The binder covers a broad surface of ribosomal protein L14 from Mesostigma viride, running from a hydrophobic patch of strands and loops to a helical stretch near the C terminus.

Target sequence: MIPVGAVIKVIDNTGVRWVRCLKVLDRASRDGGSVGDRIVVSVLSSKPKEKLHIQKGEVKLALIVETKKELGRINGTRISFSQNGAVLLNAQGQILGTRILYPVTHELREKKLVKILSLAPSVV

The starting design is a 90-residue, four-helix minibinder: SSEEEEEEEQLMRGVRIYLRILRVFIRRGEKVEFIKQVLRQAIASFADRAPEIARIFRRLLEKVERGKIEEAEREIEEKLRRLEEARERQ

The two are predicted to dock like this:
């Protein structure tokens, strides 16, 4: 759950780095947003020299694509969490950026993922 | 090595994110052009790094272009389920 007021990492290539959740769409009766919810955000930090010129303080639509897992910490147990993450949308609801940011490398270990994705070619 | 594991996790994360976006757009009945845009972005994102993954998204795009949205949705749901299960097993 991402509450109103939370700071969220933008993981696309729009130049925006951080946003603050102003409102959660689609779940008016809930206090927070989860993966798949659209939210209204304000821009907290950006690099505006790129294609979109998004400035601090602008209000944008975003889609929550990752949420931080709440994990209990126990001595001797290593627990990884993901970060709260969102991508920006335009006013029509389309994805605003052109790609998701992750390390750029040509040397990929895709075979394990392809196997996971392909093991059951049936429709089920 | 830990560098290879981090690269694999980043690749898996990217695939999960694109599939989640596609699932949301399909479930909300977004315009087909929006769904195609996301699929084209995924294809371009993986074309150099993971061409076999890019082909999976291209197959999904072909289904969407042929109007087979329900088939595309079922494939997306299944692949997301598998990726989430693999992540949990670490």
């Amino acid at each position: 759950m991402i509450p109103v007021g939370a700071v969220i990492k933008v993981i696309d290539n729009t130049g925006v780095r951080w946003v603050r959740c102003l409102k959660v769409l689609d779940r008016a009766s809930r206090d927070g947003g989860s993966v798949g919810d659209r939210i209204v955000v304000s821009v907290l930090s950006s690099k505006p020299k790129e294609k979109l010129h998004i400035q601090k303080g602008e209000v944008k639509l975003a889609l929550i694509v990752e949420t931080k897992k709440e994990l209990g910490r126990i001595n001797g147990t290593r627990i990884s969490f993901s970060q709260n993450g969102a991508v920006l949308l335009n006013a029509q609801g389309q994805i605003l950026g052109t790609r998701i940011l992750y390390p750029v490398t040509h040397e990929l270990r895709e075979k394990k993922l392809v196997k996971i994705l392909s093991l059951a070619p049936s429709v089920v | 090595s830990s560098e290879e594991e981090e690269e694999e996790e980043q690749l898996m994360r990217g695939v999960r994110i694109y599939l989640r976006i596609l699932r949301v757009f399909i479930r909300r009945g977004e315009k087909v052009e929006f769904i195609k845009q996301v699929l084209r972005q995924a294809i371009a994102s993986f074309a150099d790094r993971a061409p076999e993954i890019a082909r999976i998204f291209r197959r999904l795009l072909e289904k969407v272009e042929r109007g087979k949205i329900e088939e595309a949705e079922r494939e997306i749901e299944e692949k997301l389920r598998r990726l989430e299960e693999a992540r949990e097993r670490q």

Every structure and outcome here is a computer model's prediction, not a laboratory measurement. Each step makes one or more swaps in the incumbent, the best design so far, and is compared with it. Swapped residues are always the binder's, and the residues they contact are the target's.

Step 1 swaps Met12 to Ile, Arg13 to Leu and Gln37 to Leu. Met12 rests on Leu113, Arg13 forms a salt bridge with Glu66, and Gln37 hydrogen-bonds to Gln94 and the Ile95 backbone. The variant likely binds far more loosely than the incumbent, and the model cannot place it reliably. Leucine can make neither polar interaction, a plausible cost, though no single swap can be blamed.

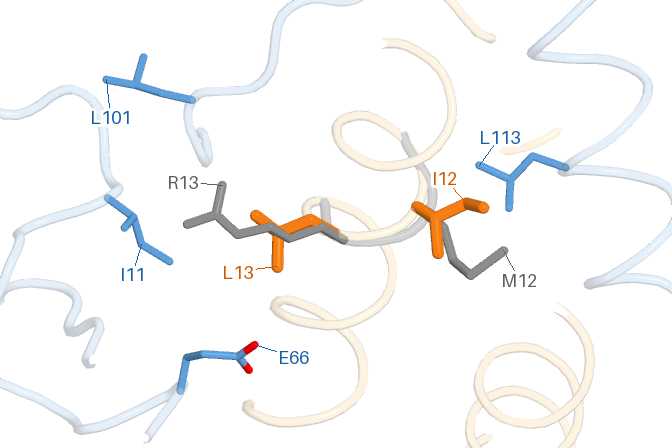
Arg13 to Leu and Met12 to Ile near target Ile11, Glu66, Leu101 and Leu113, with old side chains gray, new ones orange and target residues blue. In every panel, a dashed line is a polar contact in that particular model; the text counts only contacts that most of the models share.

Step 2 swaps Glu7 to Asn, Phe25 to Thr and Lys79 to Met. Glu7 has no steady partner, Phe25 lies against Ile95, and Lys79 leans on Leu117 and hydrogen-bonds to its backbone. The predicted grip is much looser, with no trustworthy docking. Less cover over Ile95 and a lost hydrogen bond may both contribute.

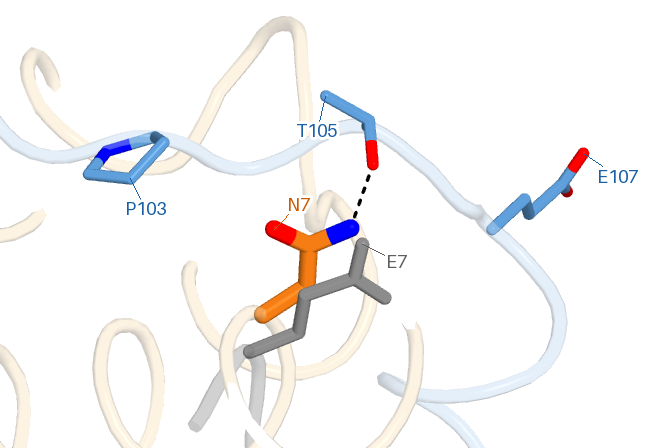
Glu7 to Asn beside target Pro103, Thr105 and Glu107.

Step 3 swaps Ile17 to Leu, Lys79 to Ala and Arg82 to Lys. Ile17 nestles among Ile11, Val65, Glu66 and Ile100. In helix 4, Lys79 holds Leu117, while Arg82 touches Leu119 and hydrogen-bonds to the backbones of Ile116 and Ala120. Predicted binding is sharply diminished, and the binder's position becomes uncertain. Altered packing in helix 1, weaker anchoring of helix 4, or both could be responsible.

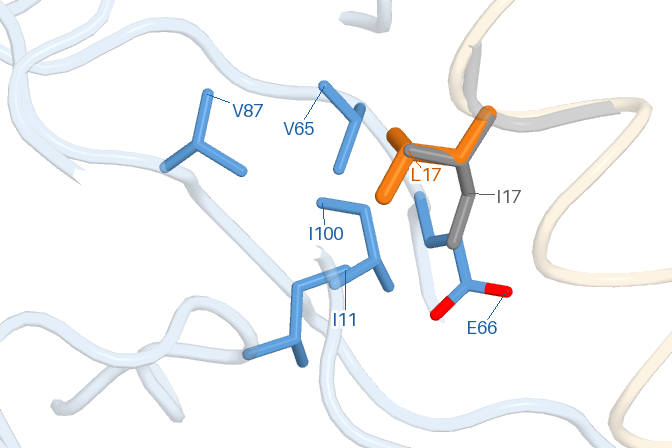
Ile17 to Leu, overlaid on the earlier pose, among target Ile11, Val65, Glu66 and Ile100.

Step 4 swaps only Ile17 to Met, in that same pocket. Against the incumbent, this greatly lowers predicted affinity and leaves no dependable model of the complex. Methionine is also hydrophobic, so shape probably matters: a long, flexible chain may fit poorly where a compact, beta-branched one sits.

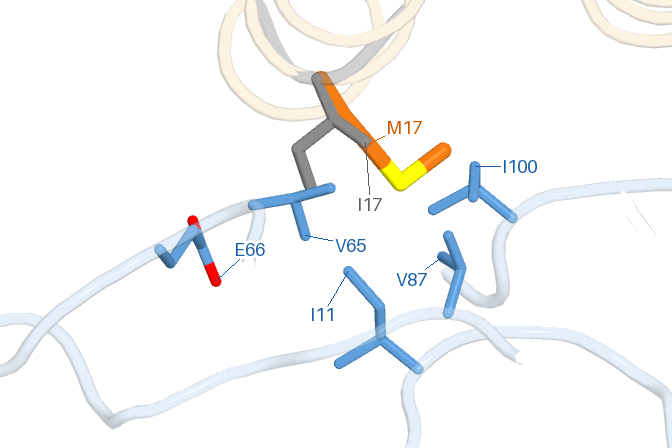
Ile17 to Met, overlaid on the earlier pose, among target Ile11, Val65, Glu66 and Ile100.

Step 5 swaps Glu4 to Arg, Ile21 to Ala and Arg28 to Ser. Glu4 pairs with Arg109, and Ile21 covers Leu63, Val65 and Ile95. Arg28 forms a salt bridge with Asp26 and bonds to the Gly36 backbone, close to the like-charged Arg38. We would expect far weaker binding, and no clear binding mode emerges. Charge reversal, a hydrophobic gap and a lost salt bridge are all possible causes.

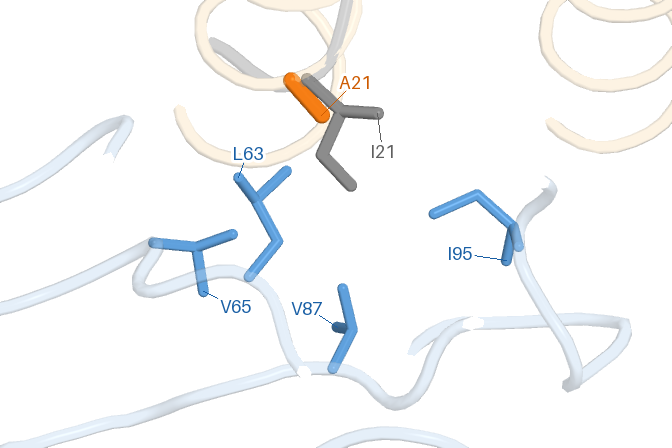
Ile21 to Ala, overlaid on the earlier pose, facing target Leu63, Val65, Val87 and Ile95.

Step 6 swaps Arg49 to Met. This helix 2 arginine lies on Val104, near the positive charge of Arg99. The model estimates that binding declines. Met49 keeps the Val104 contact and removes the apparent repulsion, so the contacts do not explain the loss.

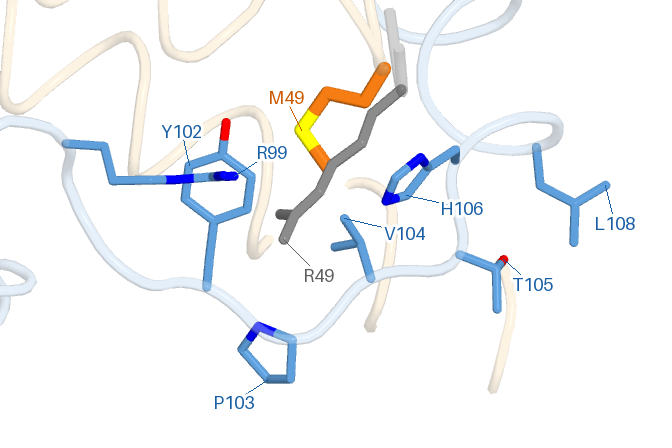
Arg49 to Met near target Arg99, Tyr102 and Val104.

Step 7 swaps Ile21 to Glu, over Leu63, Val65 and Ile95. The binder is likely much looser, and the model finds no convincing placement. Burying a carboxylate against aliphatic side chains strips its water without offering a partner, which probably accounts for the drop.

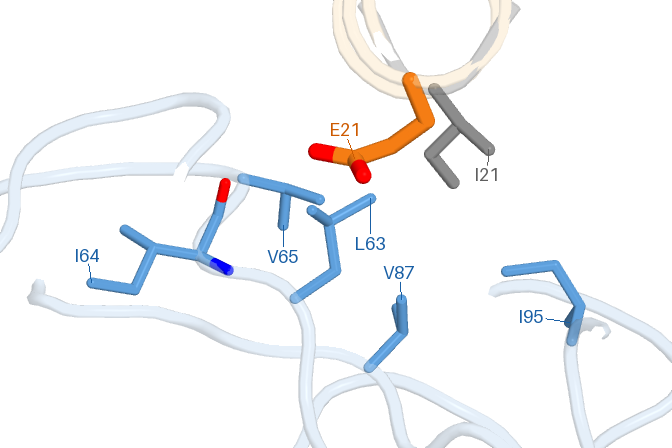
Ile21 to Glu, overlaid on the earlier pose, facing target Leu63, Val65 and Ile95.

Step 8 swaps Arg28 to Gln, Gln37 to Leu and Leu83 to Ala. Their respective partners are Asp26 and Gly36, Gln94 and Ile95, and Leu117. The computed grip is looser than before, and the docking is uncertain. Each swap gives up something that could matter: a charge, hydrogen bonding or hydrophobic bulk.

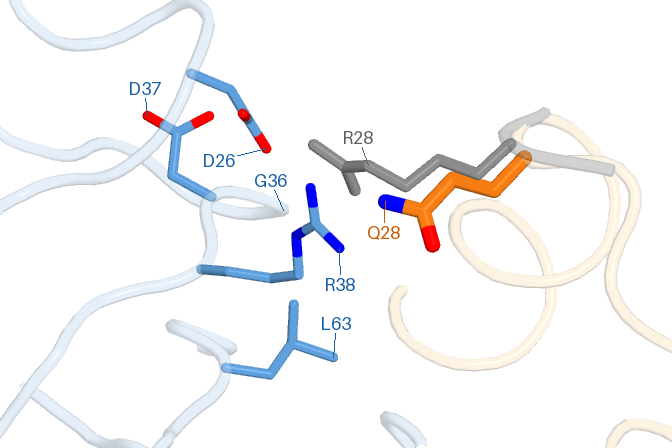
Arg28 to Gln near target Asp26, Gly36 and Arg38.

Step 9 swaps Glu7 to Ser, Val24 to Ile and Gln41 to Asn. Glu7 lacks a steady contact, Val24 sits on Gly36 and Leu63, and Gln41 touches Thr98 and hydrogen-bonds to the Gly97 backbone. Predicted binding is greatly enhanced, and this variant becomes the incumbent. Ser7 grazes Thr105, while Ile24 and Asn41 keep their predecessors' partners. Fuller packing or a shorter, less flexible hydrogen-bonding chain could help, but the nearly unchanged contacts do not reveal which swap matters.

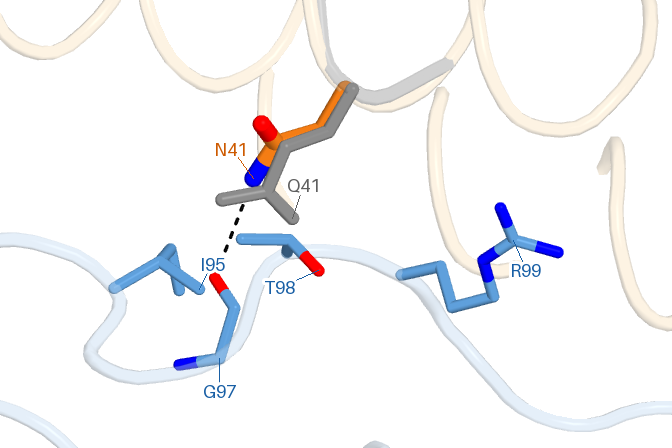
Gln41 to Asn beside target Gly97, Thr98 and Arg99.

Step 10 swaps Arg49, now touching Val104 and Leu108, to Glu. This lowers predicted affinity relative to the new incumbent. Glu49 retains only Val104. Elsewhere, binder Ser7 and Leu11 gain contacts, but Ile21 loses target Leu63 and Arg82 loses some of its hold. Together with the methionine result, this suggests that positive charge is useful at position 49.

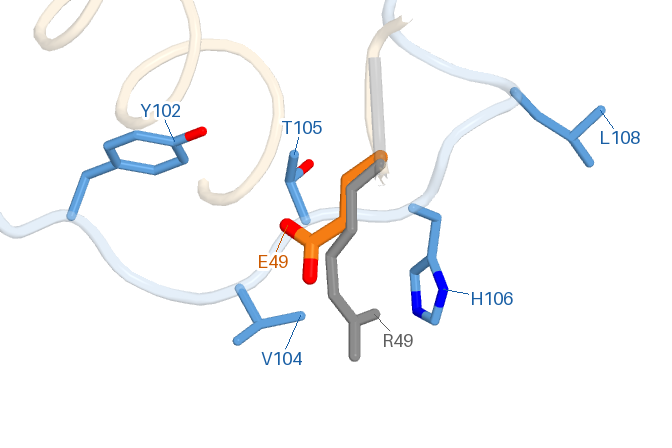
Arg49 to Glu near target Val104 and Leu108.

Step 11 swaps Glu8 to Leu, Phe25 to Met and Leu83 to Glu. Glu8 brushes Arg109 and Lys112, Phe25 covers Ile95, and Leu83 covers Leu117. We would expect binding far weaker than the incumbent's. The binder shifts: Leu8 meets Leu108, Leu113 and Ile116, but Met25 and Glu83 hardly reach their partners, and binder Met12 leaves target Leu113. The new packing apparently cannot make up for what is lost.

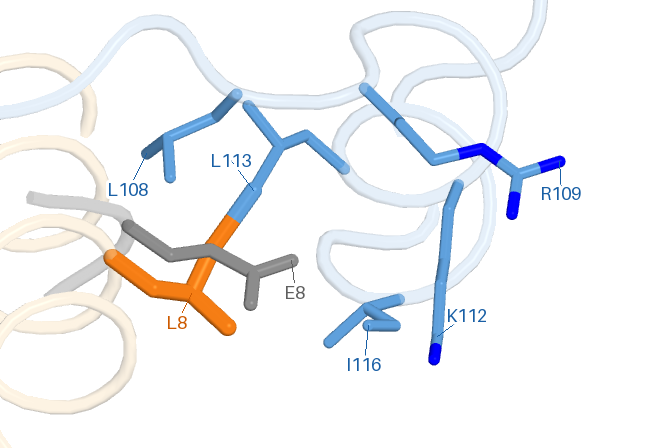
Glu8 to Leu near target Leu108, Leu113 and Ile116.

Step 12 swaps Glu8 to Leu alone, beside Arg109 and Lys112. The model estimates essentially unchanged binding, so the incumbent stays. Leu8 settles against Lys112 and Leu113, while binder Arg82 loses target Leu119. The previous drop therefore probably involves the swaps at 25 or 83.

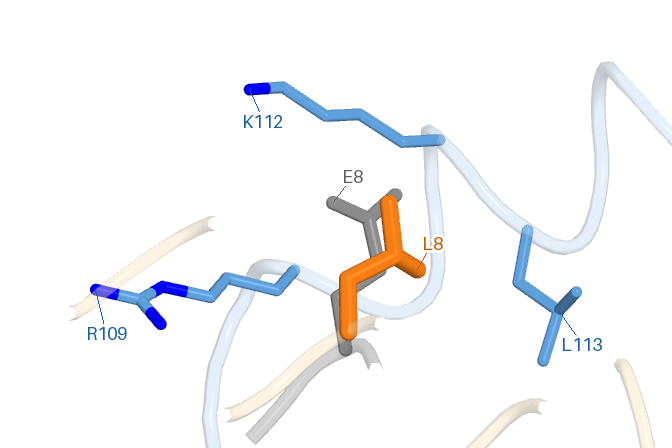
Glu8 to Leu near target Arg109, Lys112 and Leu113.

Step 13 swaps Gly14, which only skims Tyr102, to Ala. The binder is likely tighter, and this variant takes over as incumbent. Ala14 now presses on Tyr102. Its methyl group probably fills a small gap beside the ring, and alanine also stabilizes helices better than glycine.

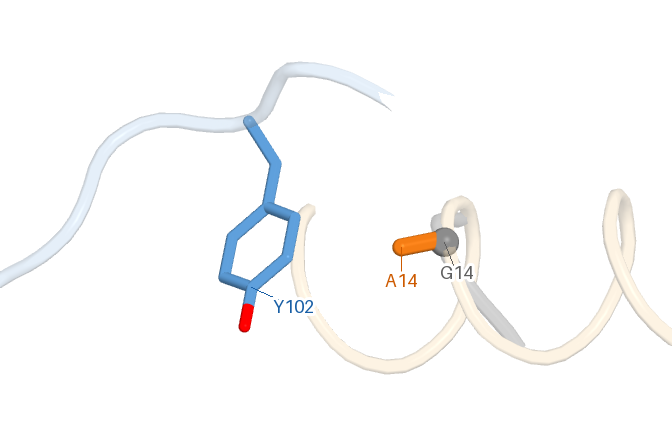
Gly14 to Ala beside target Tyr102.

Step 14 swaps Ser45 to Leu, Glu78 to Tyr and Leu83 to Ser. Ser45 lightly touches Arg99 and Tyr102, Glu78 has no steady partner, and Leu83 lies on Leu117. The predicted grip loosens. Leu45 engages Arg99 and Tyr102, but Tyr78 only brushes Leu117 and Ala120, Ser83 scarcely reaches Leu117, and binder Ile21 loses target Leu63. Those hydrophobic losses may outweigh the additions.

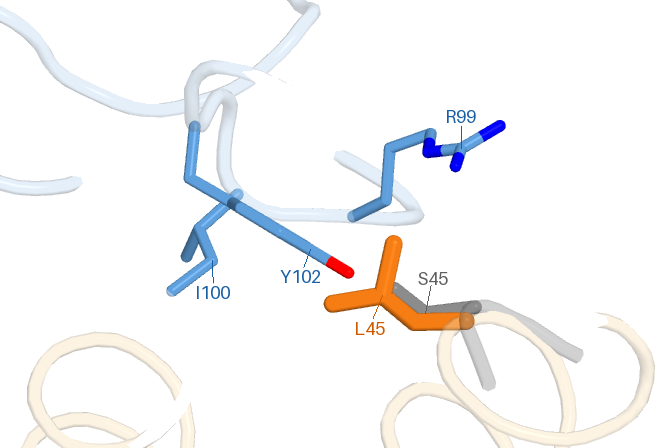
Ser45 to Leu near target Arg99, Ile100 and Tyr102.

Step 15 swaps Met12 to Val, Ala50 to Asn and Glu78 to Met. Met12 contacts Leu113, Ala50 touches Glu110 from a loop, and Glu78 remains free. Computed binding is diminished. Val12 keeps Leu113, Met78 finds no partner, and Asn50 hydrogen-bonds to Tyr102 and Glu110. However, binder Glu52 and Ile53 each lose an interaction with target Glu110, so the new bonds may come at their expense.

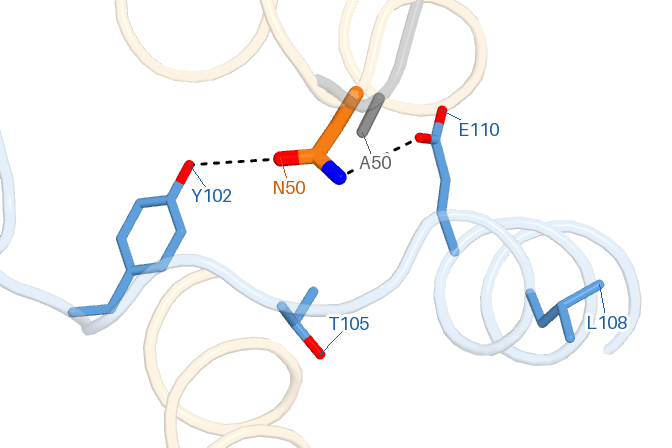
Ala50 to Asn near target Tyr102 and Glu110.

Step 16 swaps Arg49, resting on Val104, to Lys. Predicted affinity stays at baseline, and the swap is not carried forward. Lys49 touches Val104 and Leu108. Since lysine substitutes where methionine and glutamate fall short, a long, positive side chain seems to be what counts.

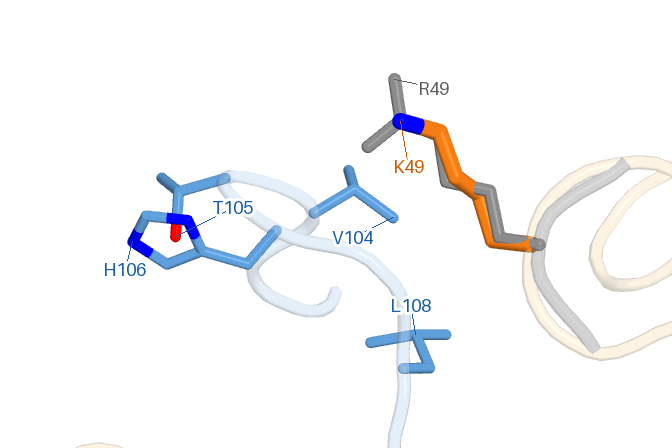
Arg49 to Lys near target Val104 and Leu108.

Step 17 swaps Arg28 to Phe, Arg49 to Met and Ala50 to Pro. Arg28 bonds to Asp26 and Gly36, Arg49 touches Val104, and Ala50 touches Glu110. We would expect weaker binding. The binder moves: Phe28 makes only glancing contact, Met49 turns to Tyr102, and Pro50 meets Arg109 and Leu113. Binder Leu11 and Met12 both lose target Leu113. The missing salt bridge and stiffer loop may add to the cost seen earlier for Met49.

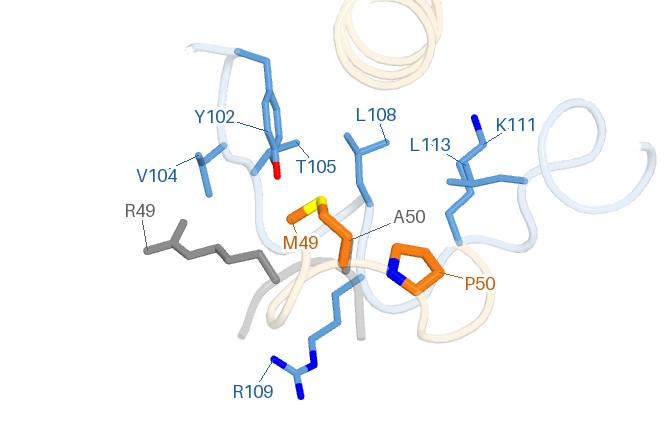
Arg49 to Met and Ala50 to Pro near target Tyr102, Val104, Arg109 and Leu113.

Step 18 swaps Ile17 to Val, in the pocket of Ile11, Val65, Glu66 and Ile100. The model estimates no real change in binding, and the incumbent stands. Val17 keeps the same partners. Valine shares isoleucine's beta branch, which methionine and leucine lack, supporting a preference for that shape, although those two were tried in the starting design.

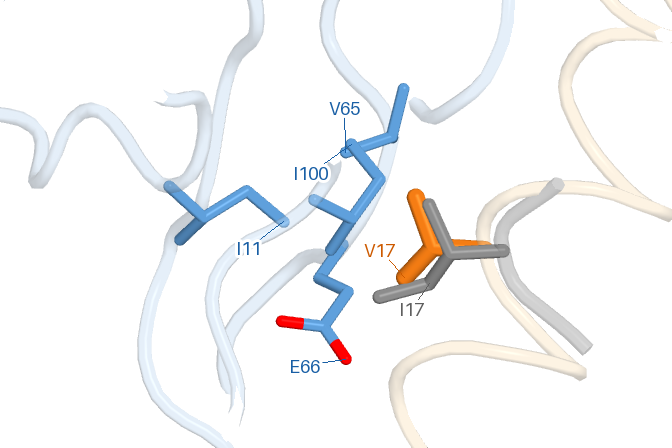
Ile17 to Val among target Ile11, Val65, Glu66 and Ile100.

Step 19 swaps Gln37, which touches and hydrogen-bonds to Gln94, to Arg. Binding is likely on par with the incumbent's, so the swap is not kept. Arg37 preserves those interactions and also bonds to the Ile95 backbone. Either long hydrogen-bond donor appears adequate here.

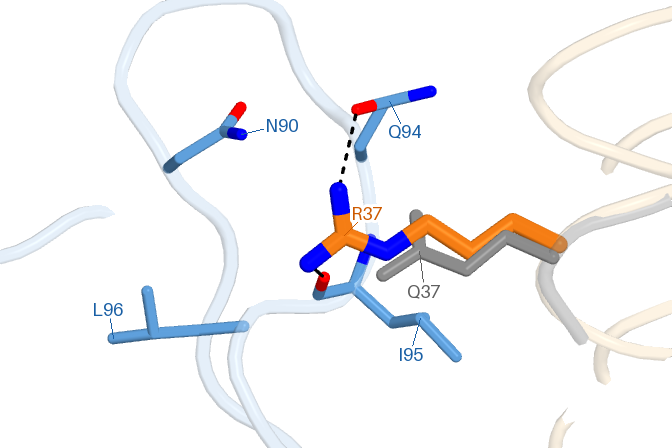
Gln37 to Arg near target Gln94 and Ile95.

The best design overall comes from step 13 and carries Glu7 to Ser, Gly14 to Ala, Val24 to Ile and Gln41 to Asn. It has a confidently modelled interface and is predicted to bind far better than the start.

Final sequence: SSEEEESEEQLMRAVRIYLRILRIFIRRGEKVEFIKQVLRNAIASFADRAPEIARIFRRLLEKVERGKIEEAEREIEEKLRRLEEARERQ

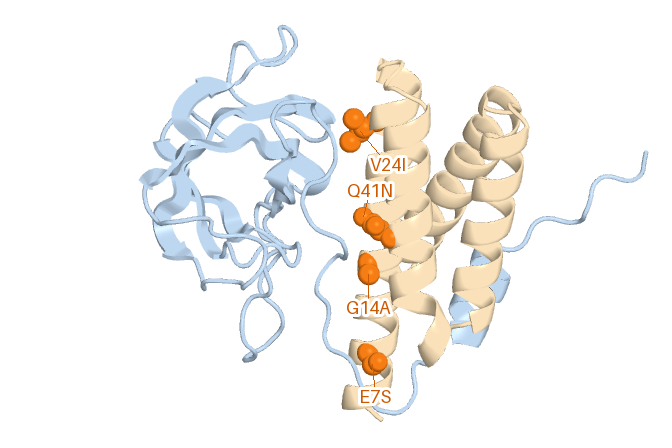
The final complex, with the target pale blue, the binder pale orange and side chains that differ from the start as orange spheres.

Against this target, the predictions favor a closely fitted hydrophobic face on binder helix 1. The clearest preferences are a beta-branched Ile or Val at 17, a hydrophobic residue at 21 over target Leu63, Val65 and Ile95, and Ala rather than Gly at 14 against target Tyr102. In helix 2, they favor Arg or Lys at 49 and accept Gln or Arg at 37. Ser7, Ile24 and Asn41 are favored as a set.

Evidence from combined swaps, which is less direct, supports keeping binder Met12, Phe25 and Leu83 on target Leu113, Ile95 and Leu117. The same goes for the salt bridges from binder Glu4, Arg13 and Arg28 to target Arg109, Glu66 and Asp26, and for the backbone contacts of binder Lys79. The predictions disfavor methionine at 17, a buried acid at 21, loss of the positive charge at 49, and new contacts that displace existing packing.